# Designing a minibinder against a Death-on-curing family protein

The target is a Death-on-curing family protein from Hyphomicrobiales.

Target sequence: MRYVTLQEALHIHAVLFKVYGGAAGIHDRGLIAAALLRPQTGYYTDLMEEASALWESLAMNQGFVDGNKRVAFACIFLDLNGFELTAGEEETIKFICGRLESGSFTKDTLDAWLRANTAPS

Starting binder sequence: MSEARKKFYEVLREAFPEVADDPEFVELLDRGADAFEKKFGSKDKVTLSDLANFVAAFFIREYRRQ

Computed backbone of the complex, before any changes:
Amino acid sequence: MRYVTLQEALHIHAVLFKVYGGAAGIHDRGLIAAALLRPQTGYYTDLMEEASALWESLAMNQGFVDGNKRVAFACIFLDLNGFELTAGEEETIKFICGRLESGSFTKDTLDAWLRANTAPS
Amino acid sequence: MSEARKKFYEVLREAFPEVADDPEFVELLDRGADAFEKKFGSKDKVTLSDLANFVAAFFIREYRRQ
Repeated sequence: MRYVTLQEALHIHAVLFKVYGGAAGIHDRGLIAAALLRPQTGYYTDLMEEASALWESLAMNQGFVDGNKRVAFACIFLDLNGFELTAGEEETIKFICGRLESGSFTKDTLDAWLRANTAPS
Repeated sequence: MSEARKKFYEVLREAFPEVADDPEFVELLDRGADAFEKKFGSKDKVTLSDLANFVAAFFIREYRRQ
């Protein structure tokens, strides 16, 4: 299956919570479901653009209580489709923080970054 | 056993204490540990995020096989 389902996303969240700790709750399942459907619209040209759309939506719609794990969903989506993020954790955090501070945390900037920092598994 | 494999078991047994002795869970962990060690066993730094992301993807793959 190319795409992550709502049930799978809830399971991913539970695993991340069990391993990382943090806030376990879910603010709104409907917002999570909407984010998971965005890559499936046929609007996006390839896997990287789909991953970027997923990442942007999860980061911005606040469906999960704990926001720190939203990049993990993009990583897991790519992993399930045969690709891995090549950037380290520190480098990834610097990218995220920099884009949030500059107001440029958008699908297009995420897409450019993923293409530069992803390789086949 | 590599440090990556030891960390895999340590973290997951602590994270899922309710099923730590369940034979099906133990078998799942053994398969996951084999795959995790193959991917991370030669790396100098394996972060908690590397582990969490790997485990989440691994469990989804196992779930999809059913």

All structures and binding effects described here are predicted by computation, not measured in a laboratory.

## The face of the binder's third helix

What happens when the starting binder takes the edits Lys39Asn, Ala52Leu and Val55Ser?

Prediction: The variant ranks far worse than the parent sequence and cannot be placed reliably on the target. Asparagine lacks the charge that pairs Lys39 with the target's Glu84. In helix 3, leucine may crowd the target's Val19 and Tyr20, while serine offers less nonpolar surface to its Val15.

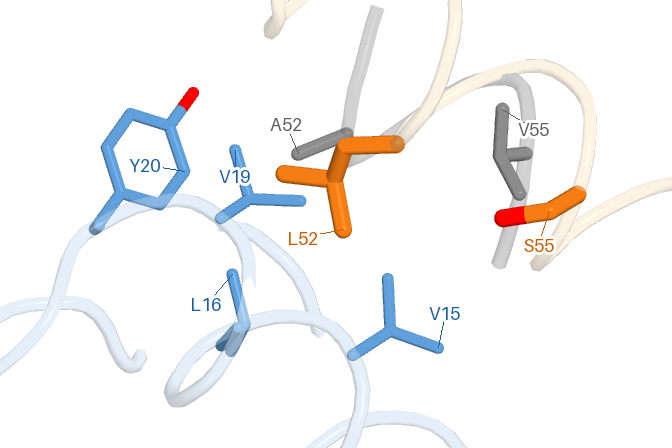
Ala52Leu and Val55Ser near the target's Val15, Val19 and Tyr20, with old side chains gray, new ones orange and target residues blue. Only one of the repeated predictions is pictured each time, with dashes for its possible hydrogen bonds; a bond that most other predictions lack is treated as absent in the text.

How does a variant with Ala52Pro, Ala57Ser and Arg64Phe fare?

Prediction: Predicted binding is much weaker, with no dependable binding geometry. Proline may distort helix 3 where it meets the target's Val19 and Tyr20, and serine adds a hydroxyl beside the target's Asp79. Phenylalanine cannot reproduce Arg64's salt bridge to the target's Glu8 or its hydrogen bonds to the backbone of Met1 and Tyr3.

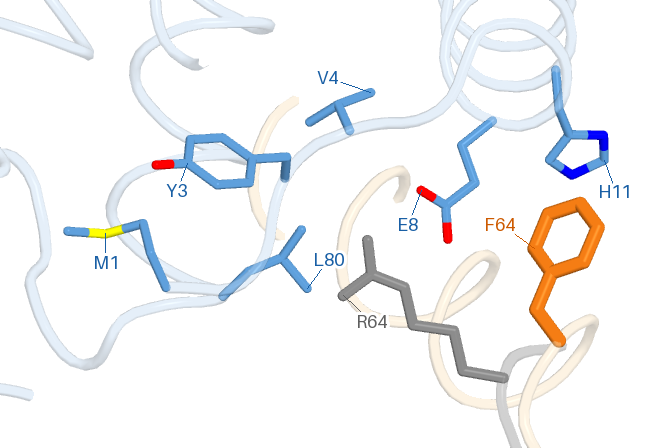
Arg64Phe beside the target's Met1, Tyr3 and Glu8.

What does Ala56Glu do on its own?

Prediction: This edit is predicted to destabilize the complex severely, leaving its arrangement uncertain. The binder's Ala56 nestles against the target's Ile12, Val15 and Ile76. Glutamate probably suffers there because its charge would be shut away from water among nonpolar side chains.

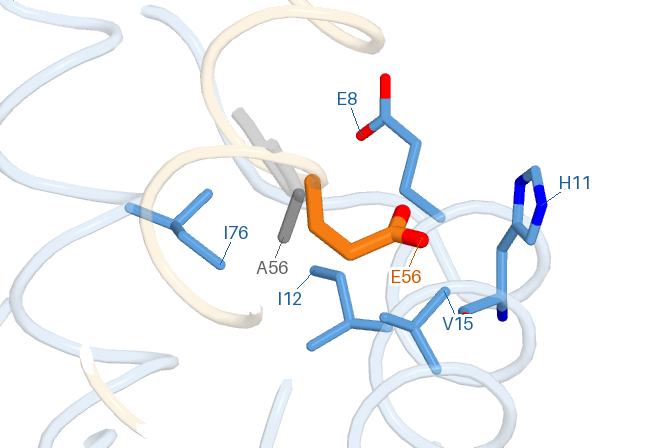
Ala56Glu among the target's Ile12, Val15 and Ile76.

What follows from combining Lys39Arg, Ala52Lys and Phe59His?

Prediction: The variant is predicted to bind far worse and has no trustworthy docked model. Arginine keeps the positive charge facing the target's Glu84. The likelier liabilities are a long, charged lysine against the target's Val19 and Tyr20, and a more polar ring where Phe59 covers its His11 and Val15.

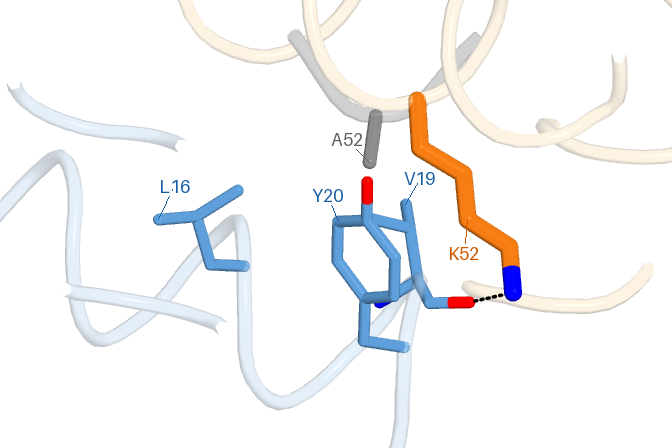
Ala52Lys next to the target's Leu16, Val19 and Tyr20.

How do Phe16Leu, Ala57Met and Ile60Gly affect the complex?

Prediction: Together they rank far worse, and the binder's placement becomes unclear. Glycine removes the side chain that touches the target's Glu8, Ile12 and Leu80, and may loosen helix 3. The variant also loses a loop ring beside the target's Lys18 and adds bulk beside its Asp79, so the causes cannot be separated.

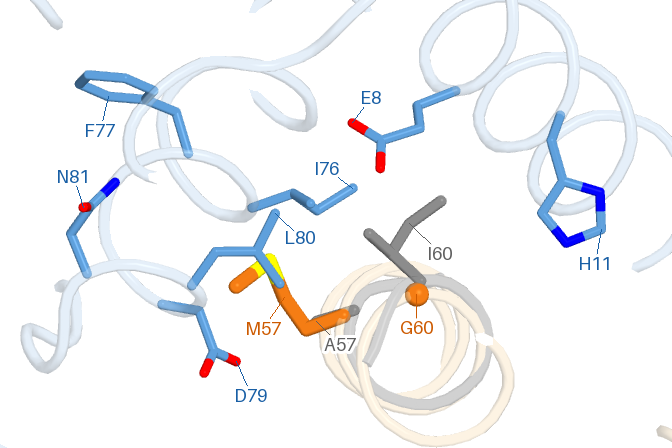
Ile60Gly and Ala57Met near the target's Glu8, Asp79 and Leu80, with the variant laid onto the earlier design's pose.

What is the effect of Ser49Leu alone?

Prediction: Predicted binding is far weaker, and no convincing complex emerges. The binder's Ser49 rests against the target's Tyr20 and hydrogen-bonds to it through the backbone. Leucine keeps that backbone, so these contacts do not readily explain the loss.

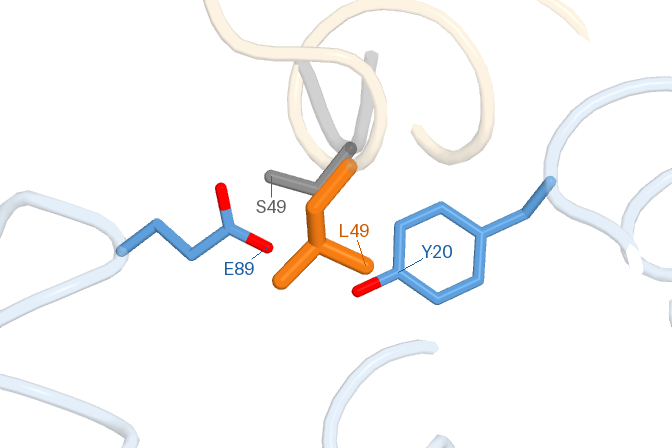
Ser49Leu near the target's Tyr20 and Glu89.

## Around the target's His11 and Tyr20

What changes with the single edit Phe59Tyr?

Prediction: The variant is predicted to bind better and becomes the parent sequence. Tyr59, in helix 3, stays against the target's His11 but leaves Val15. The binder's Ala15 and Phe16 move off the target's Lys18 toward Val15 and His11 respectively, while its Glu14 reaches Lys18. The added hydroxyl has no evident hydrogen-bond partner, so the gain may come from this repacking.

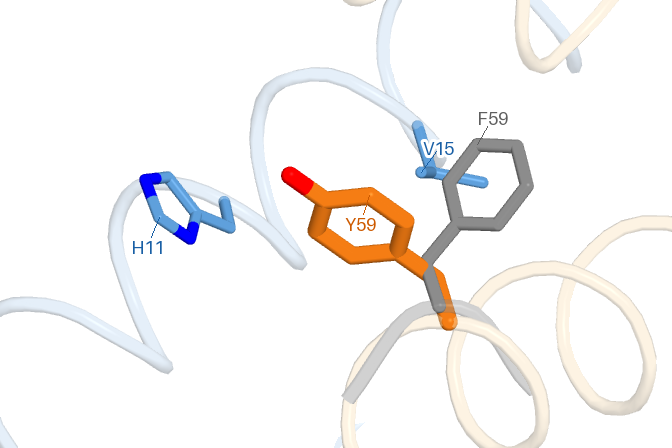
Phe59Tyr beside the target's His11 and Val15.

How does the binder respond to Leu48Ser, Ser49Thr and Tyr59Pro?

Prediction: It ranks far worse, with no well-defined position on the target. In helix 3, serine gives up most of the side chain lying on the target's Val19 and Tyr20, and threonine adds a branch near its Glu89. Proline removes the ring from the target's His11 and may kink the helix.

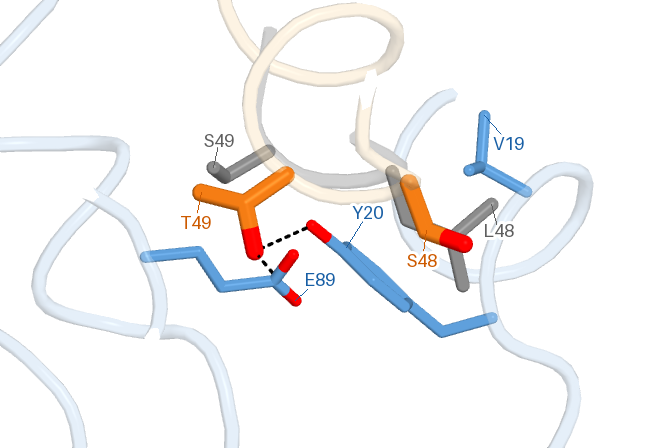
Ser49Thr and Leu48Ser near the target's Val19, Tyr20 and Glu89.

What comes of Leu12Ile, Phe16Gln and Ile60Met?

Prediction: The complex is predicted to be strongly destabilized, and its geometry is unresolved. The binder's Leu12 only grazes the target. Glutamine, however, replaces a ring that now covers the target's His11, Ala14 and Val15, and flexible methionine may fit its Ile12 and Leu80 less snugly than isoleucine does.

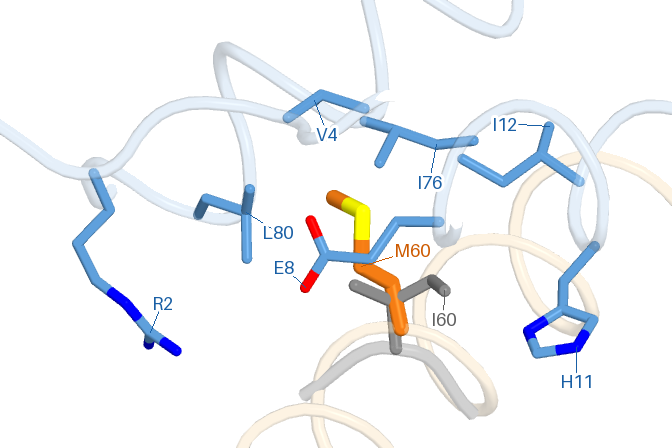
Ile60Met among the target's Glu8, Ile12 and Leu80.

What happens with Lys7Arg, Glu14Asp and Ser49Leu together?

Prediction: Predicted binding is stronger, and all three edits enter the parent sequence. In helix 1, Arg7 makes no lasting target contact and Asp14 stays against the target's Lys18. Leu49 keeps the backbone hydrogen bond to the target's Tyr20, and its side chain meets Ala72 and Cys75, a fitting patch for leucine, where serine touched Glu89. The binder's Asn53 also gains contact with the target's Ile76 and Asp79. Since Ser49Leu alone ranked far worse in the starting binder, its effect appears to depend on Tyr59 or the accompanying edits.

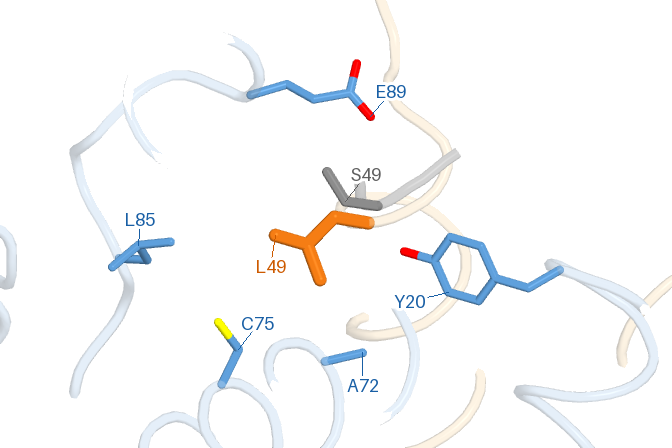
Ser49Leu near the target's Tyr20, Ala72 and Cys75.

## Around the target's Ile76 and Asp79

Where do Phe16Ser, Thr47Lys and Asn53Ile leave the design?

Prediction: The variant is predicted to bind much worse, without a credible binding mode. Serine strips the loop's ring from the target's His11, Ala14 and Val15, and lysine replaces a threonine touching its Glu89. Isoleucine cannot make Asn53's hydrogen bonds to the target's Asp79 and Ile76 backbone, though whether those matter is not isolated here.

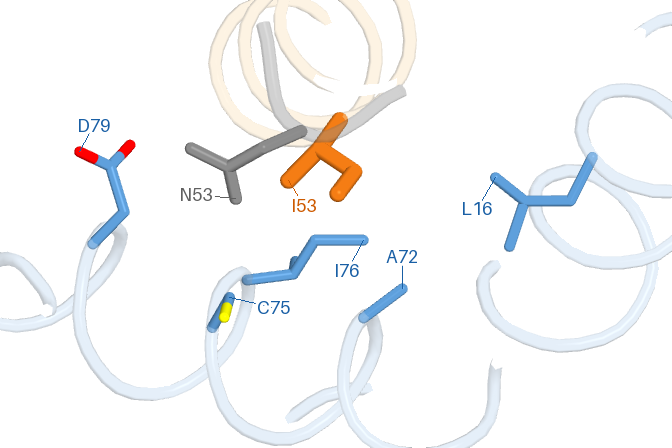
Asn53Ile near the target's Cys75, Ile76 and Asp79.

How do Leu51Arg, Ala56Pro and Arg64Phe, all in helix 3, compare with the parent sequence?

Prediction: The variant ranks worse. Arg51 only brushes the target's Val19, which leucine lay against, and the binder's Leu49 loses its backbone hydrogen bond to the target's Tyr20, forming one to Glu89. Pro56 adds the target's Ile12 and Leu16 to its neighbors. Phe64 reaches the target's Gln7, Glu8 and His11, where this parent's arginine has no stable contact. The extra packing may not make up for a strained, shifted helix.

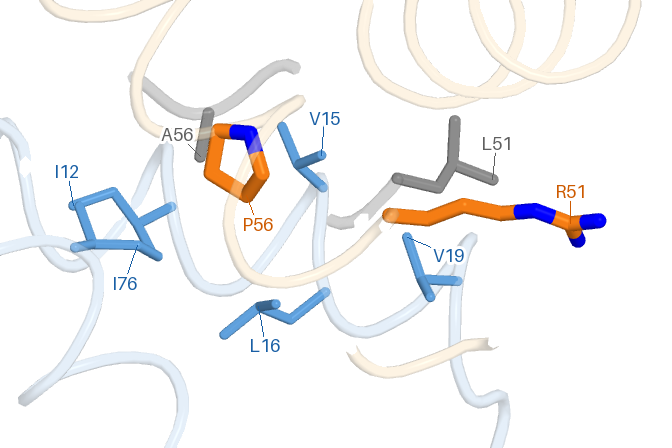
Ala56Pro and Leu51Arg near the target's Ile12, Leu16 and Val19.

What do Asn53Val, Ala57Ser and Tyr63Leu do to the interface?

Prediction: These helix 3 edits are predicted to stabilize the complex, and all are carried forward. Val53 trades asparagine's hydrogen bonds for packing against the target's Cys75, Ile76 and Asp79, while the hydroxyl of Ser57 supplies a new hydrogen bond to Asp79. Leu63 reaches the target's His11, which tyrosine did not consistently touch, and the binder's Arg64 again engages the target's Met1. Valine and serine plausibly divide the nonpolar and polar work between them, but no single edit can be credited.

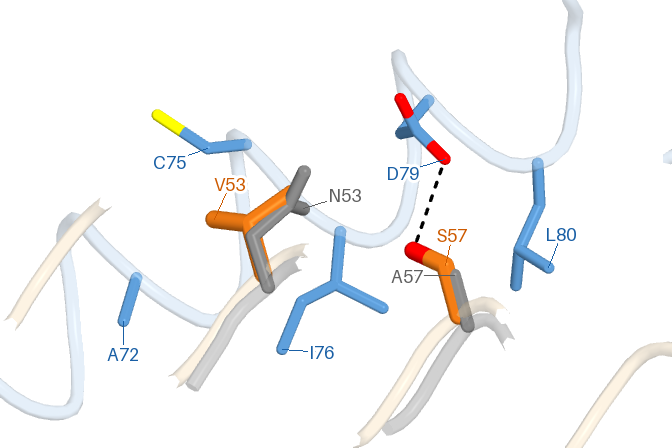
Asn53Val and Ala57Ser beside the target's Cys75, Ile76 and Asp79.

## Both flanks of the central helix

What is the result of Val11Ile, Phe16Asn and Leu48Met?

Prediction: Predicted binding is much weaker. Met48 keeps leucine's contacts with the target's Val19 and Tyr20, but Ile11 in helix 1 loses Val19. Asn16 abandons the target's His11, Ala14 and Val15 to hydrogen-bond with the backbone of Lys18, and the binder's Ala15 also comes away. A new salt bridge from the binder's Asp22 to the target's Lys18 apparently cannot replace this packing.

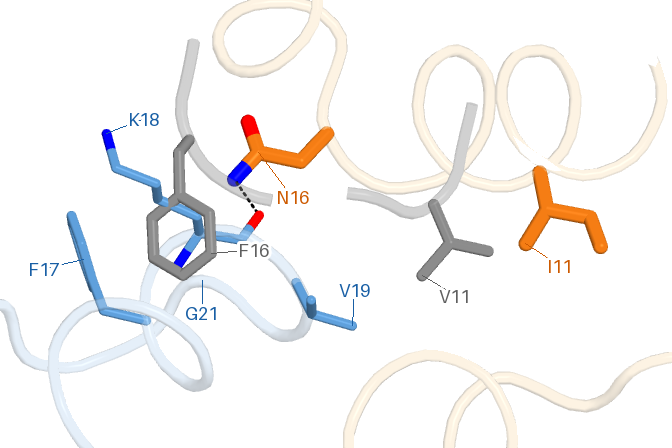
Phe16Asn and Val11Ile near the target's Lys18 and Val19, with the old binder laid onto the new pose.

What does Leu48Lys do by itself?

Prediction: The variant ranks about the same, and the parent sequence keeps leucine. Lys48 lies against the target's Val19 and Tyr20 just as leucine does. Its carbon chain probably provides the packing while its charged tip stays in water.

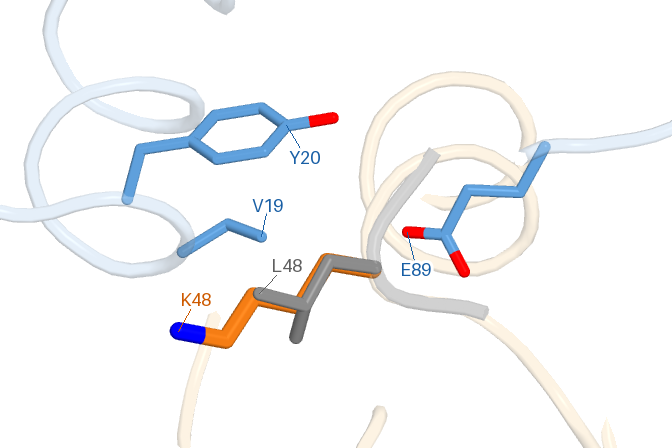
Leu48Lys beside the target's Val19, Tyr20 and Glu89.

How does Ser57Pro affect the binder?

Prediction: It is predicted to bind far worse. Pro57 touches the target's Ile76, Asp79 and Leu80 but cannot hydrogen-bond to Asp79. The binder's Lys39 loses its salt bridge with the target's Glu84, and its Arg64 ends up near the like charge of the target's Arg2. Such scattered changes suggest that proline distorts helix 3.

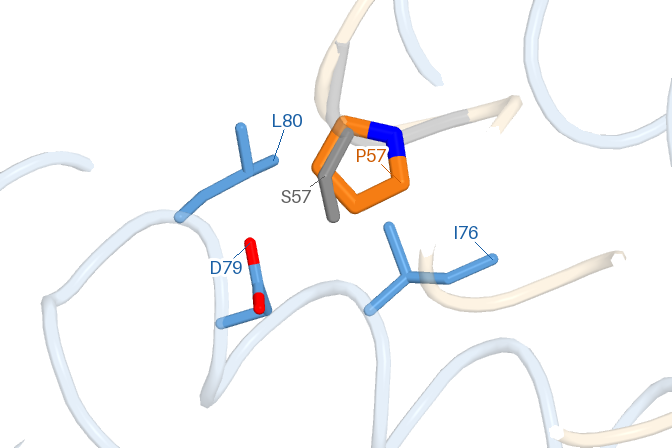
Ser57Pro against the target's Ile76, Asp79 and Leu80.

What happens when Ala15Glu, Val53His and Ser57Val are combined?

Prediction: The variant ranks far worse, and how it would sit on the target is uncertain. Glutamate brings charge and bulk to where helix 1 meets the target's Ala14 and Val15. Histidine may crowd the target's Cys75 and Ile76, and valine lacks the hydroxyl that bonds to its Asp79.

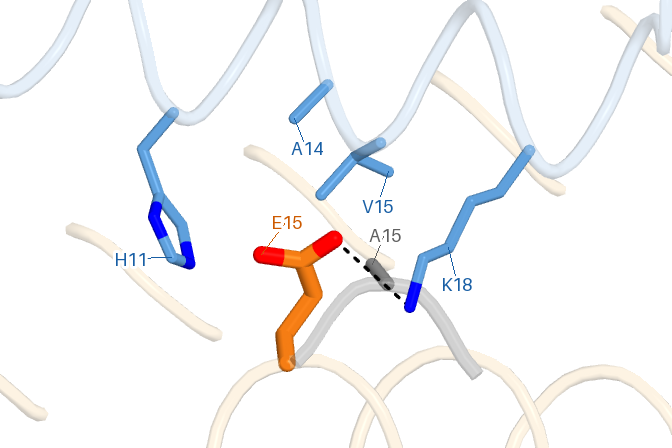
Ala15Glu near the target's Ala14, Val15 and Lys18.

How does a variant carrying Asp14Glu, Leu49Met and Ala52Gly perform?

Prediction: Its predicted binding is weaker. Glu14 slips off the target's Lys18, and Met49 turns from the target's Ala72 and Cys75 toward Val71 and Glu89. Without a methyl group, Gly52 only skims the target's Val19 and Tyr20. The binder's Val11 and Ala15 also lose nonpolar contacts, suggesting a looser fit overall.

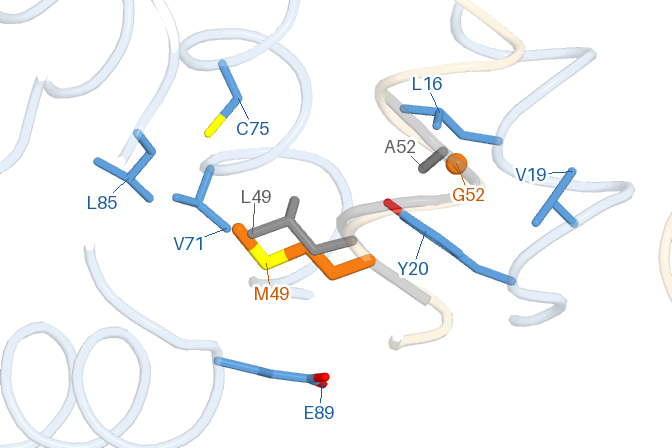
Leu49Met and Ala52Gly near the target's Val19, Tyr20, Val71 and Glu89.

What do Leu12Phe, Leu48Phe and Arg61Tyr bring?

Prediction: They are predicted to destabilize the complex. Phe12 makes no persistent target contact, and Phe48 keeps the target's Val19 and Tyr20, although the binder's Ala52 loses Tyr20. Tyr61 only just reaches the target's Leu80 and forfeits arginine's salt bridge and backbone hydrogen bond with Asp79. That lost pairing is a likely cause, though it is not tested alone.

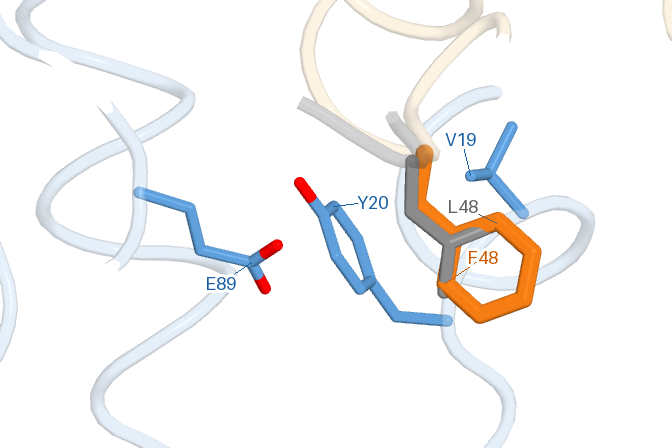
Leu48Phe beside the target's Val19, Tyr20 and Glu89.

## The whole interface

The best design carries Lys7Arg, Glu14Asp, Ser49Leu, Asn53Val, Ala57Ser, Phe59Tyr and Tyr63Leu. It ranks far better than the starting binder, and its interface is predicted with confidence.

Final binder sequence: MSEARKRFYEVLRDAFPEVADDPEFVELLDRGADAFEKKFGSKDKVTLLDLAVFVASFYIRELRRQ

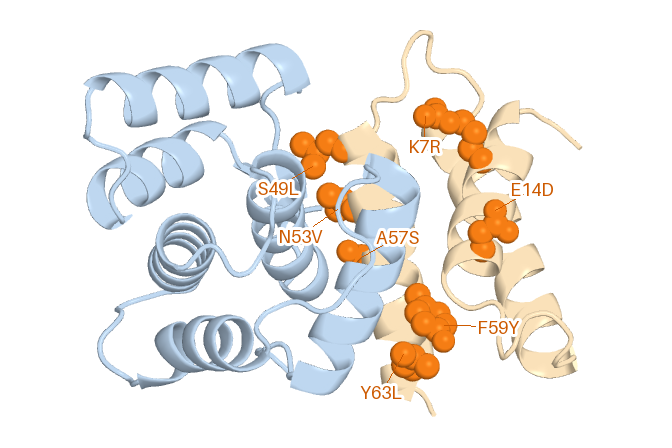
The final complex, with the target pale blue, the binder pale orange and side chains that differ from the start as orange spheres.

The predictions favor an unbroken helix 3 with small nonpolar residues at its center: the binder's Ala52 against the target's Val19 and Tyr20, and Ala56 against its Ile12, Val15 and Ile76. Around them, the binder's Leu49, Leu51, Val53, Val55 and Ile60 extend the nonpolar face, with Leu49 favored only in context. Binder position 48 accepts leucine or lysine. Near the target's His11, the favored design places Tyr59, Leu63 and the loop's Phe16.

Polar partners complete the predicted interface. The binder's Ser57 and Arg61 meet the target's Asp79, its Lys39 pairs with the target's Glu84, and its Arg64 engages the target's Glu8 and N-terminal backbone.

Single edits argue most clearly against glutamate at binder position 56 and proline at 57. Combined edits also caution against proline elsewhere in helix 3, glycine or large side chains at 52, and giving up Phe16, Ile60 or Arg61.